The target is the DNA starvation/stationary phase protection protein from the Terrabacteria group.

Target sequence: MLESKLNNLLSDYVVLSHKTQNFHWYVKGTGFFAAHAALETLYDQTFDTIDEIAEQILMVGGKPVASLAEFAKLASIEEAPAQYIEPIEAYGILKADYEKVLAEVKDVKAAAEEAGVDLIAGAMDELIASLSKSVWMLSQSLL

Starting nanobody, numbered sequentially along the chain: DVQLQASGGGSVQAGGSLRLSCVASQNITKFVILGWYRQVPGSQRERVALIVDDLLIYAGSVEGRFTISRDNAKNSIYLQMNNLKPEDSAVYYCRAIGPGWYWGQGTQVTVSS

Predicted complex (target, then binder):
């Protein structure tokens, strides 16, 4: 069902956004300055996307979930603990998370196309492009 | 909770080899990152080798000499250490990151000149 898939995606973006901010706070060691900046950029991008997804749910007559408890319940992205982390560990975790969200966005797109909801299918295309670029950049950071 | 038990440390002469093992109490296929770190007293732990999904990543100081591997059936991670140098002497710790972040207890490696 398209609305439930959109709320799962919204919840994953909320958790991913905060997780990236957690890494921004706790990253340490070699490459700190570059990682601190890169993690902030990724956090800002994912945070901005939360609002876009929630508004898209509203625009198609759905009801976005809106409490932190419900986001944590629905999300498949695992939170990170409050622990120091090296940049390469953070990039590895985020690459896996971004790949998971990318697959989820493609699944949402397929459901939107089947339901004939052009607004959502178009929005998912934009997320696919953004997430694919981020996955590529994260992959390059691990080589 | 996941427990990681490292073993295989010991004393060797420079140029020698050791193989470290780390056995997890649960299925290791759930972890995004598996790896080995080392620590010399008075220093921070430093990365030695990681498995990130299918990617193998080595510290420059050990590349070509150390090989990290995994055996999912045995829930085990290995570090084959060849051509050991005195500067490789440290306590080696295994690491697992995924649903939960875990460190193993260390195993001492001592390389004499």
């Amino acid at each position: 069902m398209l609305e439930s898939k959109l709320n799962n995606l919204l919840s994953d973006y909320v958790v991913l956004s905060h997780k990236t901010q957690n890494f921004h706070w706790y990253v340490k060691g070699t490459g700190f300055f570059a990682a601190h900046a890169a993690l902030e950029t990724l956090y800002d991008q994912t945070f901005d996307t939360i609002d876009e997804i929630a508004e898209q749910i509203l625009m198609v007559g759905g009801k976005p979930v809106a409490s932190l408890a419900e986001f944590a319940k629905l999300a498949s992205i695992e939170e990170a603990p409050a622990q120091y982390i090296e940049p390469i560990e953070a990039y590895g975790i985020l690459k896996a998370d971004y790949e998971k969200v990318l697959a989820e966005v493609k699944d949402v797109k397929a459901a939107a196309e089947e339901a004939g909801v052009d607004l959502i299918a178009g929005a998912m295309d934009e997320l696919i492009a953004s997430l694919s670029k981020s996955v590529w950049m994260l992959s390059q950071s691990l080589l | 909770d996941v427990q990681l038990q490292a073993s295989g440390g010991g004393s060797v002469q420079a140029g020698g080899s050791l193989r470290l093992s780390c056995v997890a109490s649960q299925n290791i296929t759930k972890f995004v990152i598996l790896g080995w770190y080392r620590q010399v007293p008075g220093s921070q732990r430093e990365r030695v080798a990681l498995i990130v999904d299918d990617l193998l990543i080595y510290a420059g100081s050990v590349e070509g000499r150390f090989t990290i591997s995994r055996d999912n059936a045995k829930n085990s991670i290995y570090l084959q250490m060849n051509n050991l140098k005195p500067e490789d002497s440290a306590v080696y710790y295994c690491r697992a990151i995924g649903p939960g972040w875990y460190w193993g207890q260390g195993t001492q490696v001592t390389v004499s000149s």

All structures and binding changes described here are computational predictions, not experimental observations.

## Mutant 1: V32S and V52L

The combined V32S and V52L change seems to hurt predicted binding badly. In the binder's CDR1, V32 rests against target A96, whereas the smaller, polar serine finds no lasting partner. In CDR2, leucine keeps the contact of V52 with target G92 and also reaches target L142. The lost nonpolar contact at 32 may be responsible, or leucine may fit poorly despite its reach; the pair does not separate these explanations. The starting design remains the current lead.

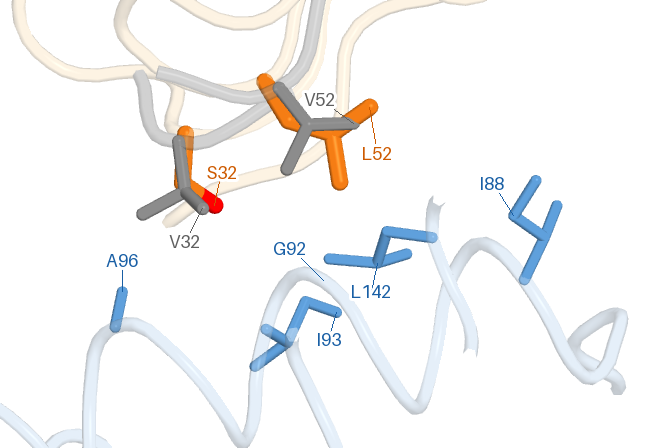
V52L and V32S near target I88, G92, I93, A96 and L142, with old side chains in gray, new ones in orange and target residues in blue. Here and below, any dashes link polar atoms that lie close in one sampled model; some don't hold up in repeat predictions, and the text doesn't count them.

## Mutant 2: V52I, L55G and R95Q

With V52I, L55G and R95Q, binding to the target drops sharply, per the model. Isoleucine at 52 trades target G92 for I88 and L142. Glycine at 55 removes the CDR2 side chain that lay against target L142 and L143. In CDR3, neutral glutamine gives up the salt bridge from R95 to target E89.

Binder I57, I97 and W101 also lose some contact. New salt bridges, from binder R47 to target E86 and binder D53 to target K95, apparently cannot make up for these losses. None of the substitutions is kept.

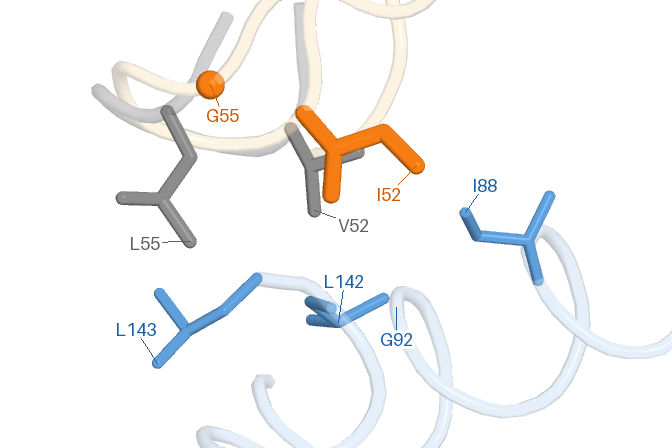
V52I and L55G with target I88, G92, L142 and L143.

## Mutant 3: V32G and W101H

The binder with V32G and W101H is predicted to fall far short of the current lead. Glycine at 32 leaves target A96 and only grazes I93, which binder I33 now contacts. In CDR3, W101 spreads across target F23, A80, P81, Q83, I85 and I93. Histidine retains P81, Q83 and I85, and adds hydrogen bonds through its own backbone to Q83 and to the backbone of target Y84.

Both substitutions remove nonpolar surface, and either could be costly. This mutant does share the loss of V32 with the first, hinting that the valine matters. The lead is unchanged.

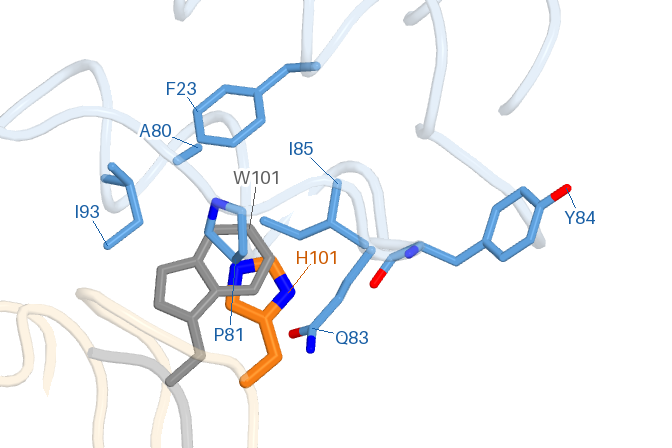
W101H with target F23, A80, P81, Q83, Y84, I85 and I93.

## Mutant 4: I33K and I57P

Together, I33K and I57P seem to do severe harm to predicted binding. In the lead, I33 of CDR1 lies against target E89, and I57 of CDR2 against target I88 and L142. The mutant cannot be placed reliably on the target, so its contacts offer no explanation. Lysine near a glutamate looks attractive, but it could compete with binder R95, while proline could distort the backbone. The pair is discarded.

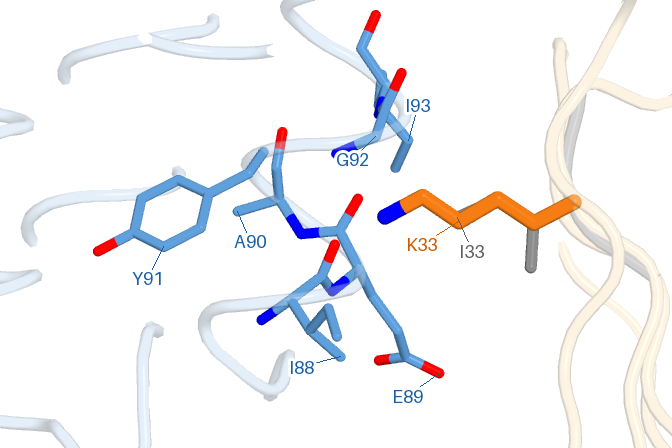
I33K, overlaid on the earlier design's pose, beside target residues I88 through I93.

## Mutant 5: W101Y

With W101Y alone, modelled binding to the target rises. Tyrosine keeps the contacts with target P81, Q83 and I85 but gives up F23, A80 and I93. Nearby, binder P99 now meets target E78. One possible reading is that the smaller ring covers the useful part of this patch while letting CDR3 settle more comfortably. Touching more residues need not mean fitting better. This mutant becomes the current lead.

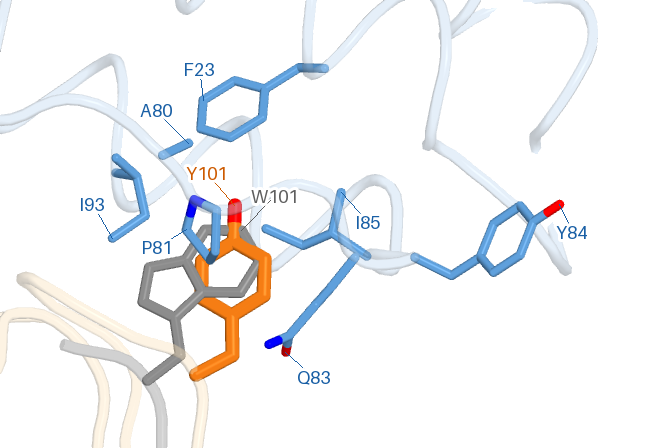
W101Y with target F23, A80, P81, Q83, Y84, I85 and I93.

## Mutant 6: D53Q and P99A

The binder with D53Q and P99A is predicted to outbind the current lead. D53, in CDR2, holds a negative charge close to the equally negative target E99. Glutamine is neutral and can both donate and accept hydrogen bonds: it bonds to target K95 and E99 and leans against A96. Alanine at 99 preserves the proline's contact with target E78.

Replacing repulsion with hydrogen bonds is the likelier source of the gain, although neither substitution is tested alone. Both are carried forward.

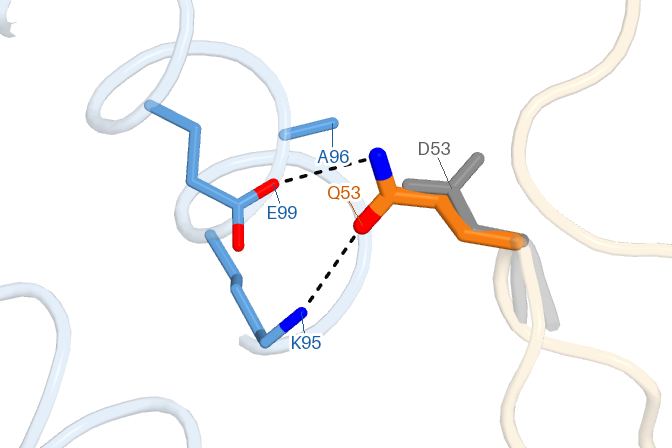
D53Q with target K95, A96 and E99.

## Mutant 7: V52A, A99T and Y101F

The V52A, A99T and Y101F combination seems to weaken predicted binding greatly. Alanine at 52 loses the valine's contact with target G92. Threonine at 99 stays against target E78 and adds a hydrogen bond to it. Phenylalanine at 101 keeps target P81, Q83 and I85 and adds I93.

Glycine has no side chain, so the target helix at G92 may need a partner long enough to reach it. That makes V52A a suspect, but the missing tyrosine hydroxyl or a poorly fitting threonine could also contribute. The lead stays as it is.

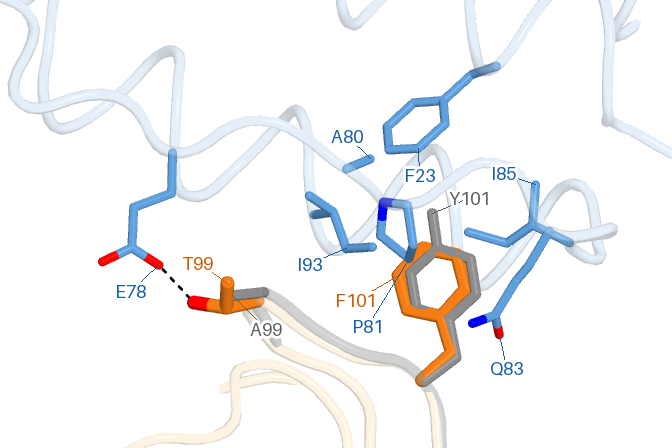
Y101F and A99T with target F23, E78, A80, P81, Q83, I85 and I93.

## Mutant 8: G100Q

With G100Q, binding to the target holds about steady, per the model. This CDR3 glycine only brushes target P81, and glutamine brushes P81 and Q83. The position appears to lie at the rim of the interface, where a longer polar side chain fits but finds little to hold. The lead keeps its glycine.

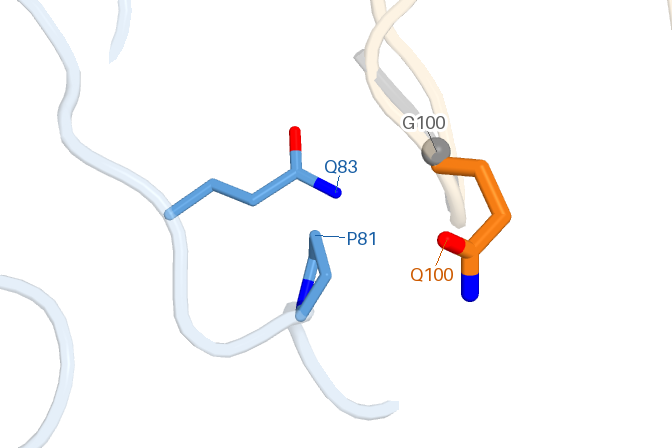
G100Q with target P81 and Q83.

## Mutant 9: Y101W

The binder with Y101W underperforms the current lead in the prediction. Restoring tryptophan recovers target F23, A80 and I93 alongside P81, Q83 and I85, but binder Q53 loses touch with target A96. The larger ring may subtly change how the whole binder sits. Single substitutions in both directions now favor tyrosine, which is retained.

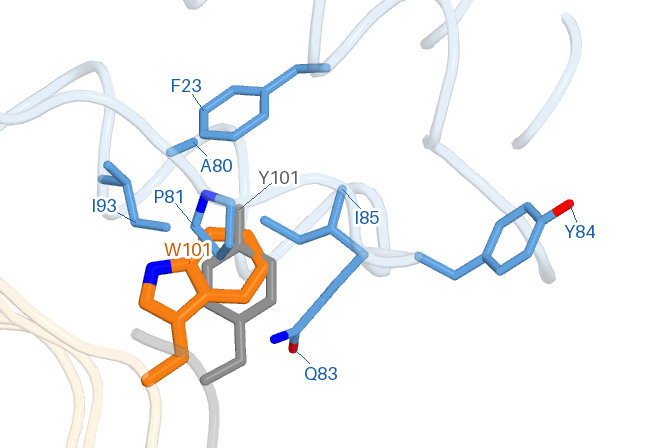
Y101W with target F23, A80, P81, Q83, Y84, I85 and I93.

## Mutant 10: Q53Y and I97P

The Q53Y and I97P change seems very damaging to predicted binding. It replaces the glutamine that bonds to target K95 and E99, and the CDR3 isoleucine that sits against target E89 and I93. No dependable arrangement of the complex emerges, so the cause is uncertain. Tyrosine may be too bulky for the glutamine's place, or proline may reshape CDR3. Neither is kept.

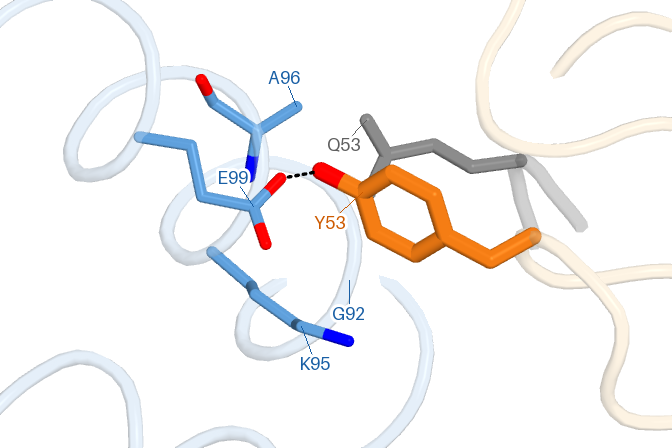
Q53Y with target G92, K95, A96 and E99.

## Mutant 11: V32T, R95E and G100A

With V32T, R95E and G100A, computed binding to the target drops. Threonine resembles valine in shape but is more polar, and it only skims target G92, I93 and A96. Glutamate at 95 turns the salt bridge with target E89 into an encounter between like charges. Alanine at 100, like glycine, hardly meets target P81.

The charge reversal is the most evident liability, though the looser contact at 32 may add to it. Binder R47 again forms a salt bridge with target E86 without rescuing the mutant, and the lead stands.

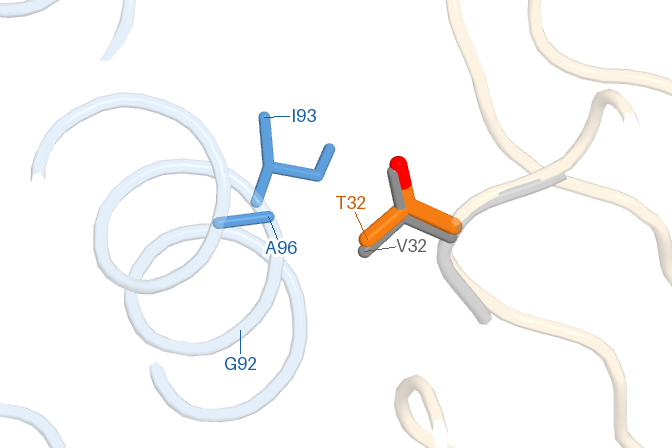
V32T with target G92, I93 and A96.

## Mutant 12: I33V, I97V and G100Q

The binder with I33V, I97V and G100Q is expected to bind more strongly than the current lead. Each valine is a carbon shorter than the isoleucine it replaces yet keeps the same partners: target E89 for position 33, and E89 and I93 for position 97. Glutamine at 100 again only brushes target P81 and Q83.

The contacts do not explain the gain. Since G100Q made little difference alone, one or both valines may ease crowding against the target helix. All three substitutions enter the lead.

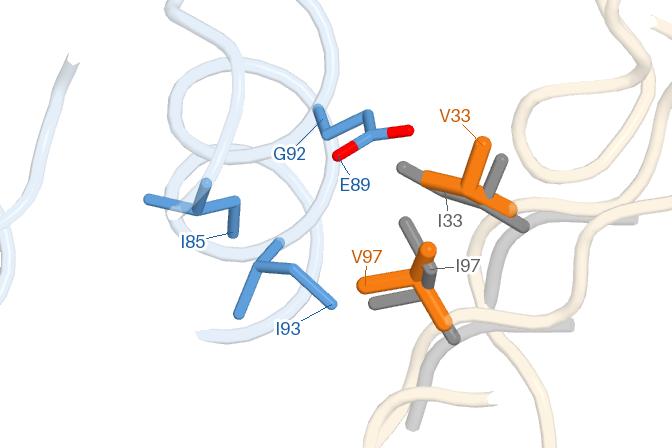
I97V and I33V with target I85, E89, G92 and I93.

## Mutant 13: R95Y

The R95Y change seems to cost a great deal of predicted affinity. Tyrosine lies against target E89 and hydrogen bonds to it, but cannot supply the arginine's positive charge. The binder also shifts: its R47 leaves target I88 and pairs with E86, V52 leaves target G92, and Q53 slips off target A96. This single substitution suggests that R95 helps position the whole interface, and the arginine stays.

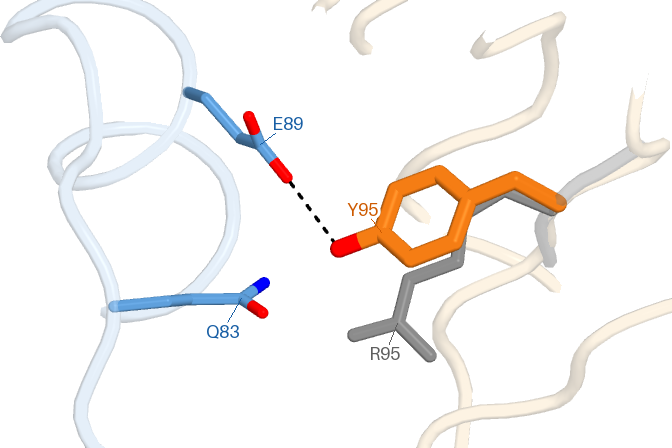
R95Y with target Q83 and E89, the earlier binder overlaid on the mutant's pose.

## Mutant 14: R95H

With R95H, binding to the target falls, per the model. Histidine, shorter and usually uncharged, makes a hydrogen bond to target E89 in place of the salt bridge, and binder V97 loses its contact with E89. The penalty is milder than with tyrosine, but both results suggest that a hydrogen bond is an inadequate replacement for this charge pair. The lead keeps R95.

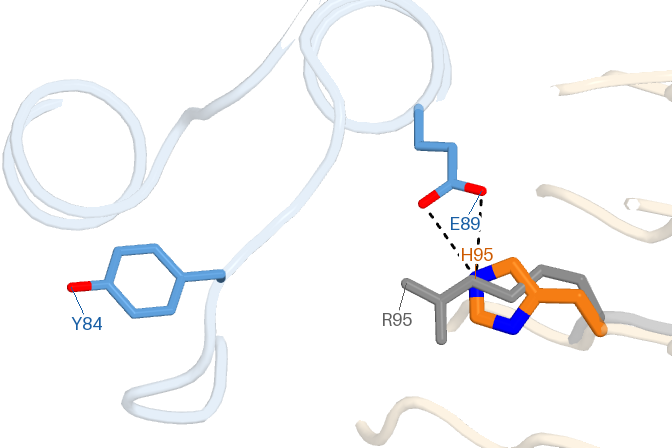
R95H with target Y84 and E89.

## Mutant 15: I57A

The binder with I57A roughly matches the current lead in predicted binding. Alanine scarcely reaches target I88 and L142, which the isoleucine covered. However, binder L50 now contacts I88 and binder V52 contacts L142, so these neighbors probably compensate. With no clear gain, I57 is retained.

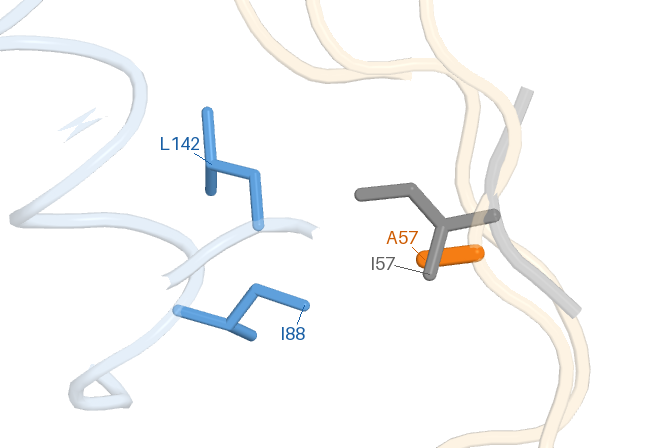
I57A with target I88 and L142.

## What the predictions favor

The best design overall is mutant 12, carrying I33V, D53Q, I97V, P99A, G100Q and W101Y. It is predicted to bind far better than the starting nanobody, with a confidently modelled interface.

Final sequence: DVQLQASGGGSVQAGGSLRLSCVASQNITKFVVLGWYRQVPGSQRERVALIVQDLLIYAGSVEGRFTISRDNAKNSIYLQMNNLKPEDSAVYYCRAVGAQYYWGQGTQVTVSS

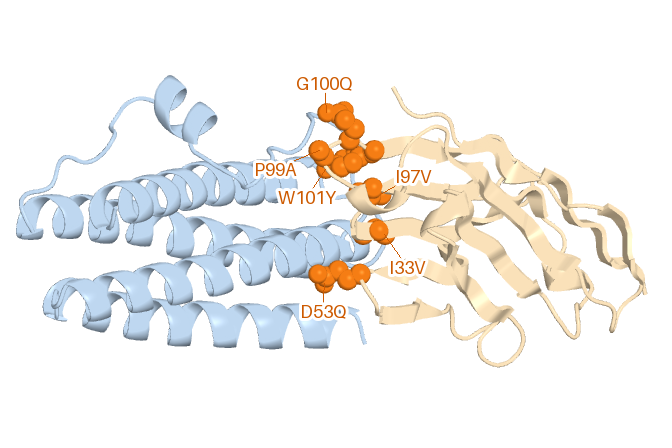
The final complex, with the target in pale blue, the binder in pale orange and side chains that differ from the start as orange spheres.

The predictions favor an interface built around target E89, with a salt bridge from binder R95, a hydrogen bond from framework Y37, and compact valines at 33 and 97. Along the same target helix, binder V32 covers I93 and A96, and V52 covers G92. Every mutant replacing either of these last two valines fares worse, though always with other substitutions present.

Facing target K95 and E99, the preferred design has a neutral hydrogen-bonding glutamine at binder position 53. Over target P81, Q83 and I85, tyrosine at 101 is favored above the larger tryptophan. Binder L55 and I57 give nonpolar cover to target I88, L142 and L143, although 57 tolerates alanine. Binder A99 touches target E78, and position 100 accepts glycine or glutamine.

The predictions argue against removing the positive charge at binder position 95 and, less directly, against placing acidic side chains near target E89 or E99. Prolines at 57 and 97 also warrant caution, since each appears in a mutant with no reliable binding arrangement. Above all, they favor preserving the central charge pair and a comfortable fit around it over simply adding contacts.